# Antibody variants against a bacterial phosphoenolpyruvate–glycerone phosphotransferase

The antibody Fv covered a largely helical patch of its target, a bacterial phosphoenolpyruvate–glycerone phosphotransferase. Leucine, methionine and phenylalanine side chains lay beside acidic residues on this surface, with loops adjoining the helices. All structures and binding effects described here were computed, and none was tested by experiment.

Target sequence: MTESHAEAAAQTLRTDLVGIVVVSHSRPLARAAVELASEMVQADSRPTIRIAAGLDEHTLGTDAAAVSSAVEELSGCPGILVLVDLGSSILSAEMAGEFLGPEVSAKMRISPAPLVEGLLVAAITASTGVDLEAVASEAARALEPKQKQIG

Starting Fv: VH: QVQLQQSGPRLVRPSQTLSLTCAISGDSGIGGFSVDSWIRQSPSRGLEWLGRTVSKDPSNNKYAVSVESRITVNPDTSRNQFTLQLNSVTPEDTALYYCARLGHFPFDGLVLDYWGQGTLVTVSS VL: QSALTQPASVSGSPGQSITISCTGTSSDIGRYDVVHWYQQHPDKAPKVLLYENSYRASGVSSRFSGSKSGNTASLTISGLQAEDQADYHCQSLAGVLVYVFGGGTKLTVL

This is the structural model for those sequences.
Amino acid sequence: MTESHAEAAAQTLRTDLVGIVVVSHSRPLARAAVELASEMVQADSRPTIRIAAGLDEHTLGTDAAAVSSAVEELSGCPGILVLVDLGSSILSAEMAGEFLGPEVSAKMRISPAPLVEGLLVAAITASTGVDLEAVASEAARALEPKQKQIG
Amino acid sequence: QVQLQQSGPRLVRPSQTLSLTCAISGDSGIGGFSVDSWIRQSPSRGLEWLGRTVSKDPSNNKYAVSVESRITVNPDTSRNQFTLQLNSVTPEDTALYYCARLGHFPFDGLVLDYWGQGTLVTVSS
Amino acid sequence: QSALTQPASVSGSPGQSITISCTGTSSDIGRYDVVHWYQQHPDKAPKVLLYENSYRASGVSSRFSGSKSGNTASLTISGLQAEDQADYHCQSLAGVLVYVFGGGTKLTVL
Repeated sequence: MTESHAEAAAQTLRTDLVGIVVVSHSRPLARAAVELASEMVQADSRPTIRIAAGLDEHTLGTDAAAVSSAVEELSGCPGILVLVDLGSSILSAEMAGEFLGPEVSAKMRISPAPLVEGLLVAAITASTGVDLEAVASEAARALEPKQKQIG
Repeated sequence: QVQLQQSGPRLVRPSQTLSLTCAISGDSGIGGFSVDSWIRQSPSRGLEWLGRTVSKDPSNNKYAVSVESRITVNPDTSRNQFTLQLNSVTPEDTALYYCARLGHFPFDGLVLDYWGQGTLVTVSS
Repeated sequence: QSALTQPASVSGSPGQSITISCTGTSSDIGRYDVVHWYQQHPDKAPKVLLYENSYRASGVSSRFSGSKSGNTASLTISGLQAEDQADYHCQSLAGVLVYVFGGGTKLTVL
């Protein structure tokens, strides 16, 4: 929703916080996940989140060039966490890292976290101003609360 | 549009260095960067990928294990070309050498789309 | 890195269907789930035929189809024609932007 209204939804870069890139085969899925995560963080502390999802509005798939562009937009952030949905989105993110220069690629981290839970935790954690290692560590543990509740 | 033109010697003596150049003209864009490879072909091994360079990070070159101790790929972005250097060659390095550039096909198809004309290099006394 | 395994040769008669296999490992085809196919006529560079397992490059006949199961990919040519006589190469990833080819298959149309 917010990404389809680009002019009204354009976000100011928060170069003081770790940035987040959401990579998904589905643009509507990614958009909904970002909307949910954004509701959990107050606007004045919200990290910058970019989406690289789908080949277009209606076509499933991933695009390593789009991932590279999204990461590069956040190159001013102290770190960039990349969240992925399925196996081939992992490859797209890895290829994007190979396309970028060493300064930017050294700032990016691909997370094994589940997309929705990882994004929520990453957004909340990044909003506190901690570094990439802390954001990535917390996101990687995103499944633990759900596992404890299930048993 | 994108054309790869190879140049270099066709005869190299054993223990010397094989050097080939690939000049690229036209625009094959993958978001403003390129991935360029050397591949060789022989009857006994078929096509063999040797190594590649990435325009935005040439320090992150990757090479095939079979040649990694002897190979260097050097990009020259100012001349839009890249070179192969293969040291200490033996007759086993006799092959048809190709340069190739990665192209971008729909559905994230990153494929070796643009190939040079090939250079047959013989390693012999 | 070990080459992907292809049969050295395959033959068929005009109008028949043939299949060329390409077998890798859990470190290449199995890990990256990507196989590309190239067609190479004599004295010419390889040209992209199929990519991402089953998509046809622009201008490639629907007689060419591809599939993948586990560590093995297959190229099928239906309605075999004389101009299909060529070498066929499969290619996968052995790392991110690190490539591995099969040994190649010579197709003879009898």

Binder residues are labeled VH or VL, and numbering runs sequentially along each chain rather than following an antibody scheme. Each round compared a variant with its parent, the best design up to that point.

## Round 1: VH Val54Asn

VH Val54Asn was predicted to render the binder less potent at binding the target. In the parent, this CDR-H2 valine rested against the ring of target Phe99. The variant could not be placed reliably on the target, so its contacts remained unknown. A polar amide may have been a poorer neighbor for the ring than the nonpolar valine. The starting design remained the parent.

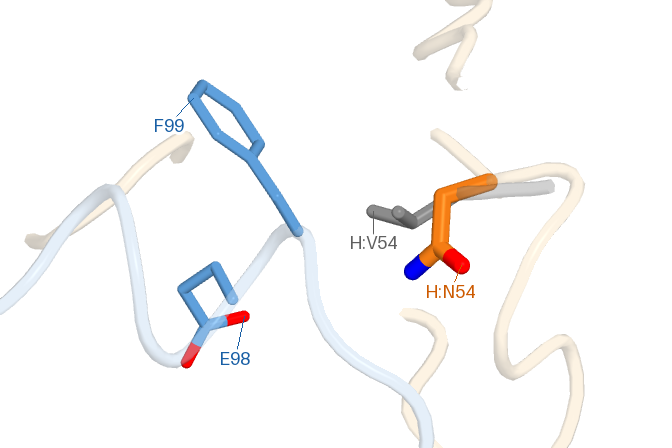
VH Val54Asn overlaid on the parent's pose, with the old side chain in gray, the new one in orange, and target Glu98 and Phe99 in blue. In every panel, a dashed line is a polar contact in that particular model; some don't hold up in repeat predictions, and the text doesn't count them.

## Round 2: VH Asp57His

When VH Asp57His was introduced, the computed verdict for binding was improvement. The CDR-H2 aspartate had only grazed target Leu100, Gly101 and Pro102. Histidine formed a hydrogen bond to the backbone of target Phe99 and settled against Phe99, Leu100 and Gly101. Nearby, VH Asn60 traded its hydrogen bond with target Glu98 for one to the Leu100 backbone.

The imidazole ring probably suited this helix end because it offered both a flat packing surface and a hydrogen bond donor. The change was carried forward.

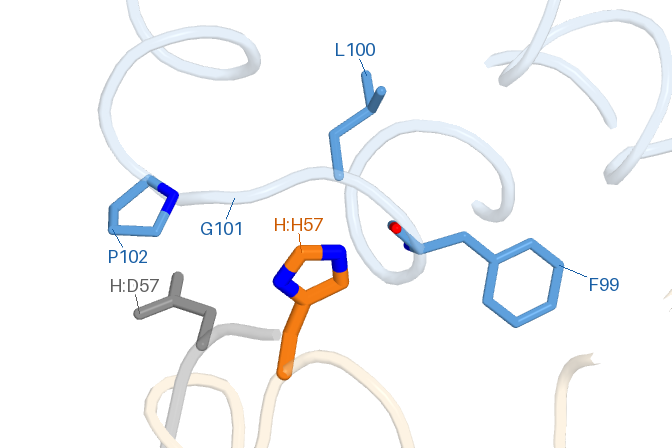
VH Asp57His with target Phe99, Leu100, Gly101 and Pro102.

## Round 3: VH Asp108Gln

Binding was modeled for VH Asp108Gln, which neither helped nor hurt appreciably. The CDR-H3 aspartate had lain against target Thr62 and hydrogen-bonded to it, whereas the longer, neutral glutamine met target Ser88 instead. The new contact may have roughly offset what was lost. The parent kept its aspartate.

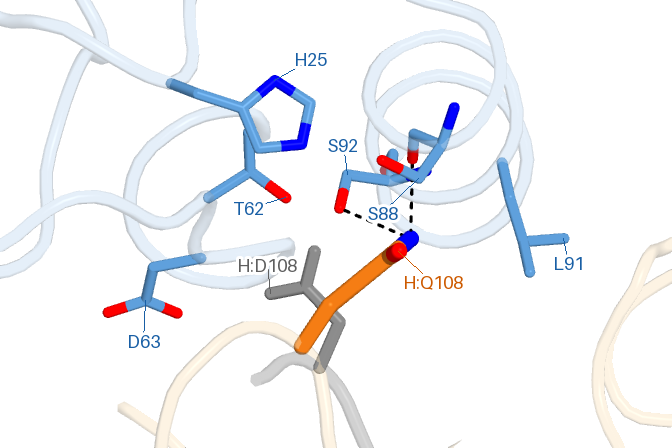
VH Asp108Gln with target His25, Thr62, Asp63, Ser88, Leu91 and Ser92.

## Round 4: VL Arg31Asn

VL Arg31Asn left the binder's predicted potency about the same. The CDR-L1 arginine had made only glancing contact with target Glu94, and asparagine found no lasting partner. Elsewhere, VH Phe107 and VH Asp108 came against target His25, the latter with a hydrogen bond, while VH His57 lost its packing with target Gly101.

Despite their opposite charges, the arginine and glutamate had not formed a salt bridge, which may explain why little was at stake. The change was not retained.

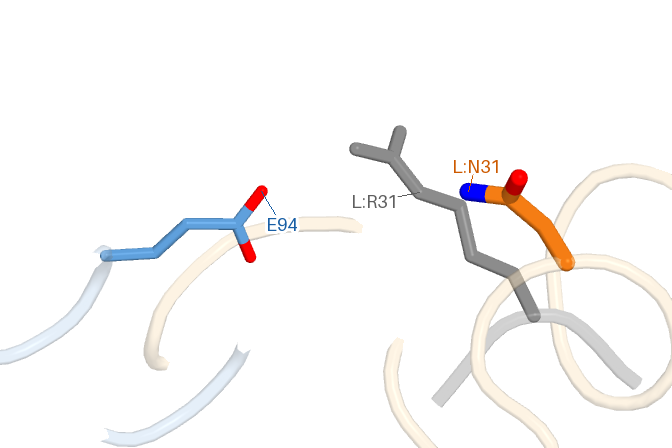
VL Arg31Asn with target Glu94.

## Round 5: VH Phe107Asn

With VH Phe107Asn in place, the predicted verdict was a large improvement in binding. The CDR-H3 phenylalanine had held no consistent contact with the target, but asparagine hydrogen-bonded to the backbone of target Thr62. Further hydrogen bonds appeared between the backbones of VH Asp108 and target Thr62, between VH His104 and target Asp63, and between VH His57 and the backbone of target Gly101.

A short amide can both donate and accept hydrogen bonds, making it a natural partner for exposed loop backbone. Here it seemed also to help seat the neighboring CDR-H3 residues. The variant, now carrying VH Asp57His + Phe107Asn, became the parent.

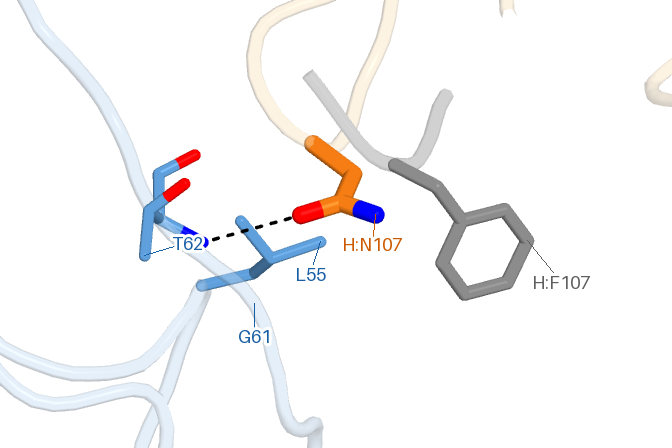
VH Phe107Asn with target Leu55, Gly61 and Thr62.

## Round 6: VH Arg52Asn

Binding was computed for VH Arg52Asn, which hurt it severely. The CDR-H2 arginine had formed a salt bridge with target Glu98, while asparagine made no stable contact. The hydrogen bond from VH Asn107 to the target Thr62 backbone also disappeared, as did the packing of VH Asp108 against target Met95.

Asparagine presumably lacked both the reach and the positive charge to engage the glutamate. Arginine was kept.

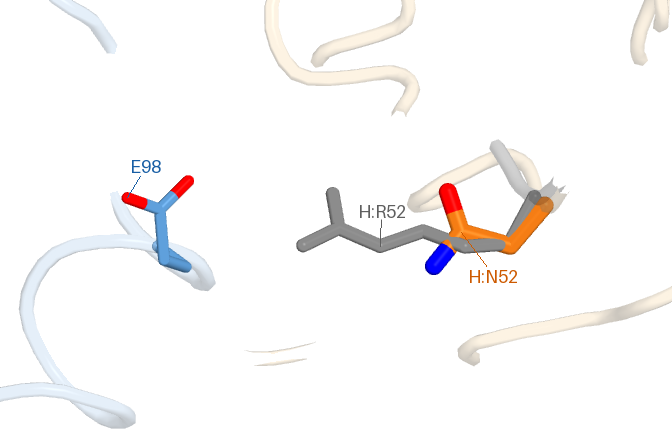
VH Arg52Asn with target Glu98.

## Round 7: VH Phe33Val

VH Phe33Val rendered the binder more potent at binding the target in the prediction. At this CDR-H1 position, both phenylalanine and valine lay against target Phe99, so the contacts did not explain the gain. Possibly the smaller side chain preserved the hydrophobic contact with less crowding. The change joined VH Asp57His + Phe107Asn in the parent.

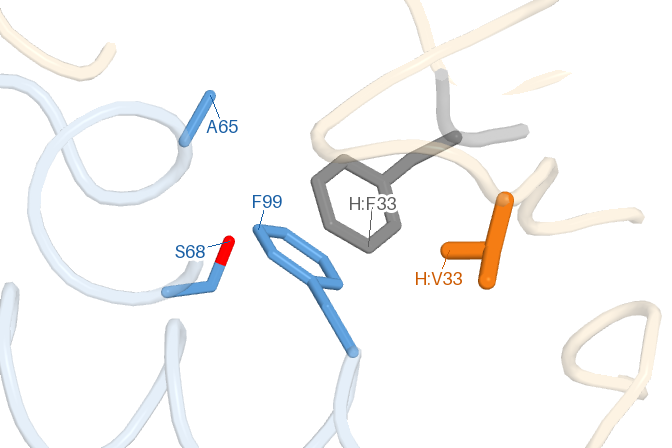
VH Phe33Val with target Ala65, Ser68 and Phe99.

## Round 8: VH Val33Trp

When VH Val33Trp was introduced, the modeled verdict for binding was impairment. Tryptophan touched target Phe99 as valine had, but neighboring VH Ile30 lost its contact with that residue.

Valine had now outranked both aromatic residues tried here. This suggested that space around target Phe99 was limited, and that a compact side chain shared it more easily with the rest of CDR-H1. The parent retained valine.

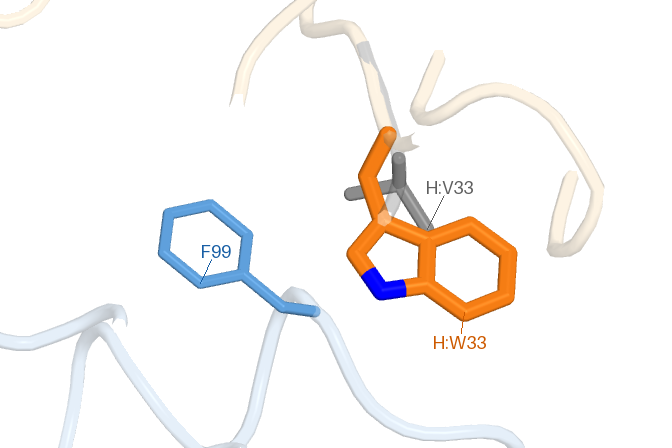
VH Val33Trp with target Phe99.

## Round 9: VH Asp108Gly

Binding was estimated for VH Asp108Gly, which hurt it greatly. In this parent, the aspartate hydrogen-bonded to target Thr62, Ser92 and the Ala64 backbone, and its own backbone paired with that of Thr62. It also nestled against target Thr62, Asp63, Ala64 and Met95, despite the like charge on Asp63. Glycine merely brushed target Leu55 and Thr62. VH Asn107 lost its hydrogen bond to the target Thr62 backbone and leaned on Leu55.

Removing the side chain, and perhaps loosening CDR-H3, apparently cost far more than any relief of charge repulsion. Glutamine had been tolerated in an earlier parent with less contact here, so the result did not establish a need for the negative charge itself. Aspartate stayed.

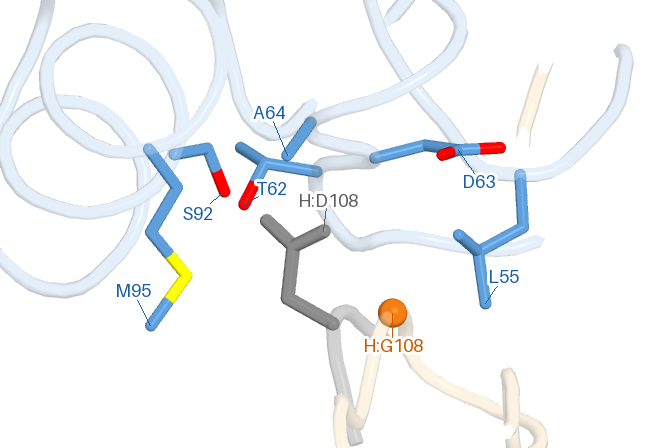
VH Asp108Gly with target Leu55, Thr62, Asp63, Ala64, Ser92 and Met95.

## Round 10: VL Leu93Phe

VL Leu93Phe was predicted to make the binder far less potent. The CDR-L3 leucine had sat against target Leu91, whereas phenylalanine contacted target Met95. VH Asp108 lost its packing with target Met95 and gained packing with Ser92. VL Leu97 came away from target Phe99, and VH His57 lost its hydrogen bond to the target Gly101 backbone.

The larger, rigid ring may have intruded on a surface that other binder residues already covered, disturbing their fit. The change was discarded.

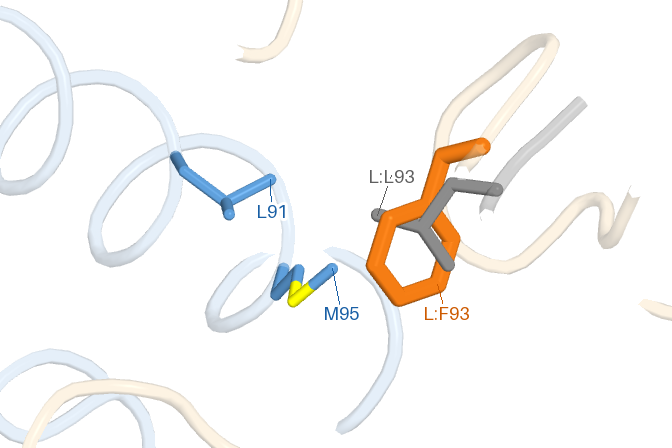
VL Leu93Phe with target Leu91 and Met95.

## Round 11: VH Asn107Leu

For VH Asn107Leu, the computed verdict was a large impairment of binding. Asparagine's hydrogen bond to the target Thr62 backbone gave way to packing against target Leu60. VH Asp108 lost its backbone pairing with target Thr62 and its packing against Ala64, and VH His57 no longer bonded to the target Gly101 backbone.

Leucine is close to asparagine in size, but its side chain cannot form hydrogen bonds. Since phenylalanine had also ranked far below asparagine, polarity was the likely requirement. The parent was unchanged.

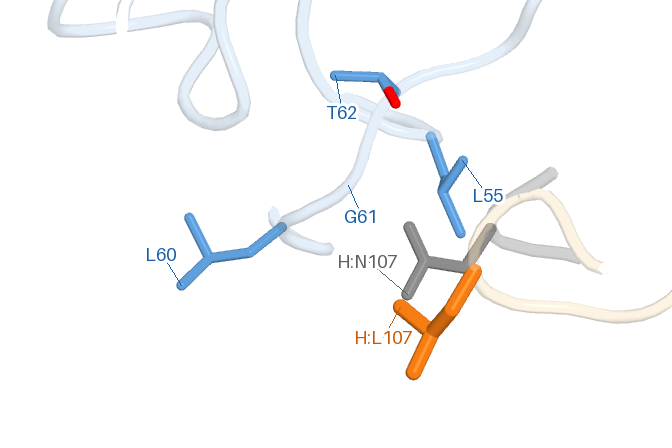
VH Asn107Leu with target Leu55, Leu60, Gly61 and Thr62.

## Round 12: VH His57Val

Binding was modeled for VH His57Val, which weakened it sharply. Histidine had hydrogen-bonded to the backbone of target Phe99 and Gly101 while resting on Leu100 and Gly101. Valine kept only the contact with target Leu100, and VH Asp108 parted from target Met95.

Neither valine nor the original charged aspartate could donate a side-chain hydrogen bond, which plausibly explained why histidine outranked both. Histidine was retained.

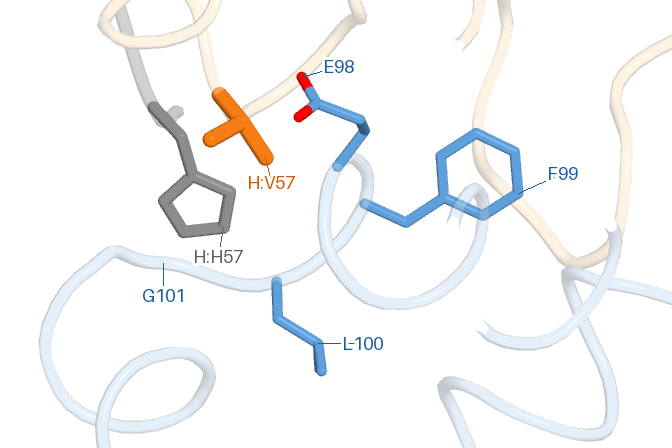
VH His57Val with target Glu98, Phe99, Leu100 and Gly101.

## Round 13: VH Arg52Ser

VH Arg52Ser rendered the binder much less potent in the prediction. The salt bridge to target Glu98 vanished, and serine made no persistent contact in its place. VH Ile30 left target Phe99, and VH Asp108 lost its hydrogen bonding to target Thr62, although VH Pro106 gained contact with target Leu55.

Serine thus echoed asparagine, supporting the inference that a short, neutral polar group could not replace a long, positively charged one. Arginine again stayed.

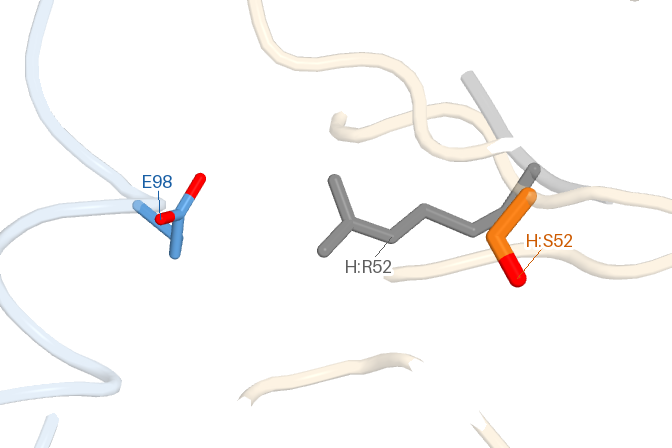
VH Arg52Ser with target Glu98.

## Round 14: VH Leu110Val

When VH Leu110Val was introduced, the predicted verdict for binding was severe impairment. Both side chains at this CDR-H3 position touched target Met95, so the direct contact did not account for the drop. However, VH Asn107 and VH Asp108 lost their hydrogen bonds to the target Thr62 backbone, and VH His57 lost its bond to the target Gly101 backbone.

The shorter, β-branched valine may have reached the methionine only by shifting the loop or the whole Fv. Leucine was kept.

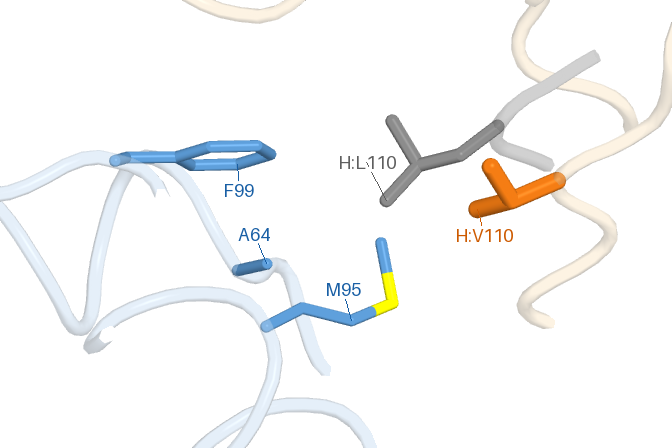
VH Leu110Val with target Ala64, Met95 and Phe99.

## The resulting design: VH Phe33Val + Asp57His + Phe107Asn

The best design carried VH Phe33Val + Asp57His + Phe107Asn, with VL unchanged. It was predicted to bind far better than the starting Fv, and its interface was modeled with confidence.

Final Fv: VH: QVQLQQSGPRLVRPSQTLSLTCAISGDSGIGGVSVDSWIRQSPSRGLEWLGRTVSKHPSNNKYAVSVESRITVNPDTSRNQFTLQLNSVTPEDTALYYCARLGHFPNDGLVLDYWGQGTLVTVSS VL: QSALTQPASVSGSPGQSITISCTGTSSDIGRYDVVHWYQQHPDKAPKVLLYENSYRASGVSSRFSGSKSGNTASLTISGLQAEDQADYHCQSLAGVLVYVFGGGTKLTVL

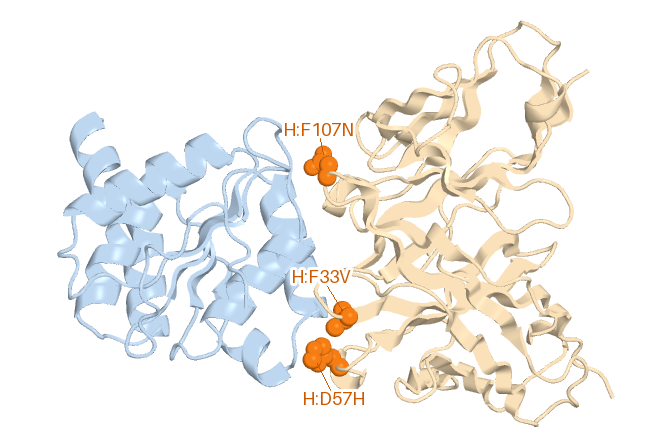
The whole final complex, with the target in pale blue, the binder in pale orange, and the side chains of VH Val33, His57 and Asn107 as orange spheres.

## What the predictions favored against this target

The predictions favored closely fitted aliphatic side chains over the target's hydrophobic patch. VH Ile30, Val33 and Val35 gathered with VL Leu97 around target Phe99. VH Leu110, VL Val96 and VL Leu97 covered target Met95, while VL Leu93, joined by the aromatic VL Tyr32, met target Leu91. Fit appeared to matter in both directions, since aromatic bulk at VH 33 or VL 93 and shortening at VH 110 were all disfavored.

Around that patch, the models preferred specific polar partners: a long, positive arginine at VH 52 for target Glu98, histidine at VH 57 for the backbone of target Phe99 and Gly101, and asparagine at VH 107 for the backbone of target Thr62. VH 108 was best left with a polar side chain, here an aspartate bonded to target Thr62 and Ser92. The changes to avoid were short neutral residues at VH 52, nonpolar ones at VH 57 or VH 107, glycine at VH 108 and, with less structural support, asparagine at VH 54.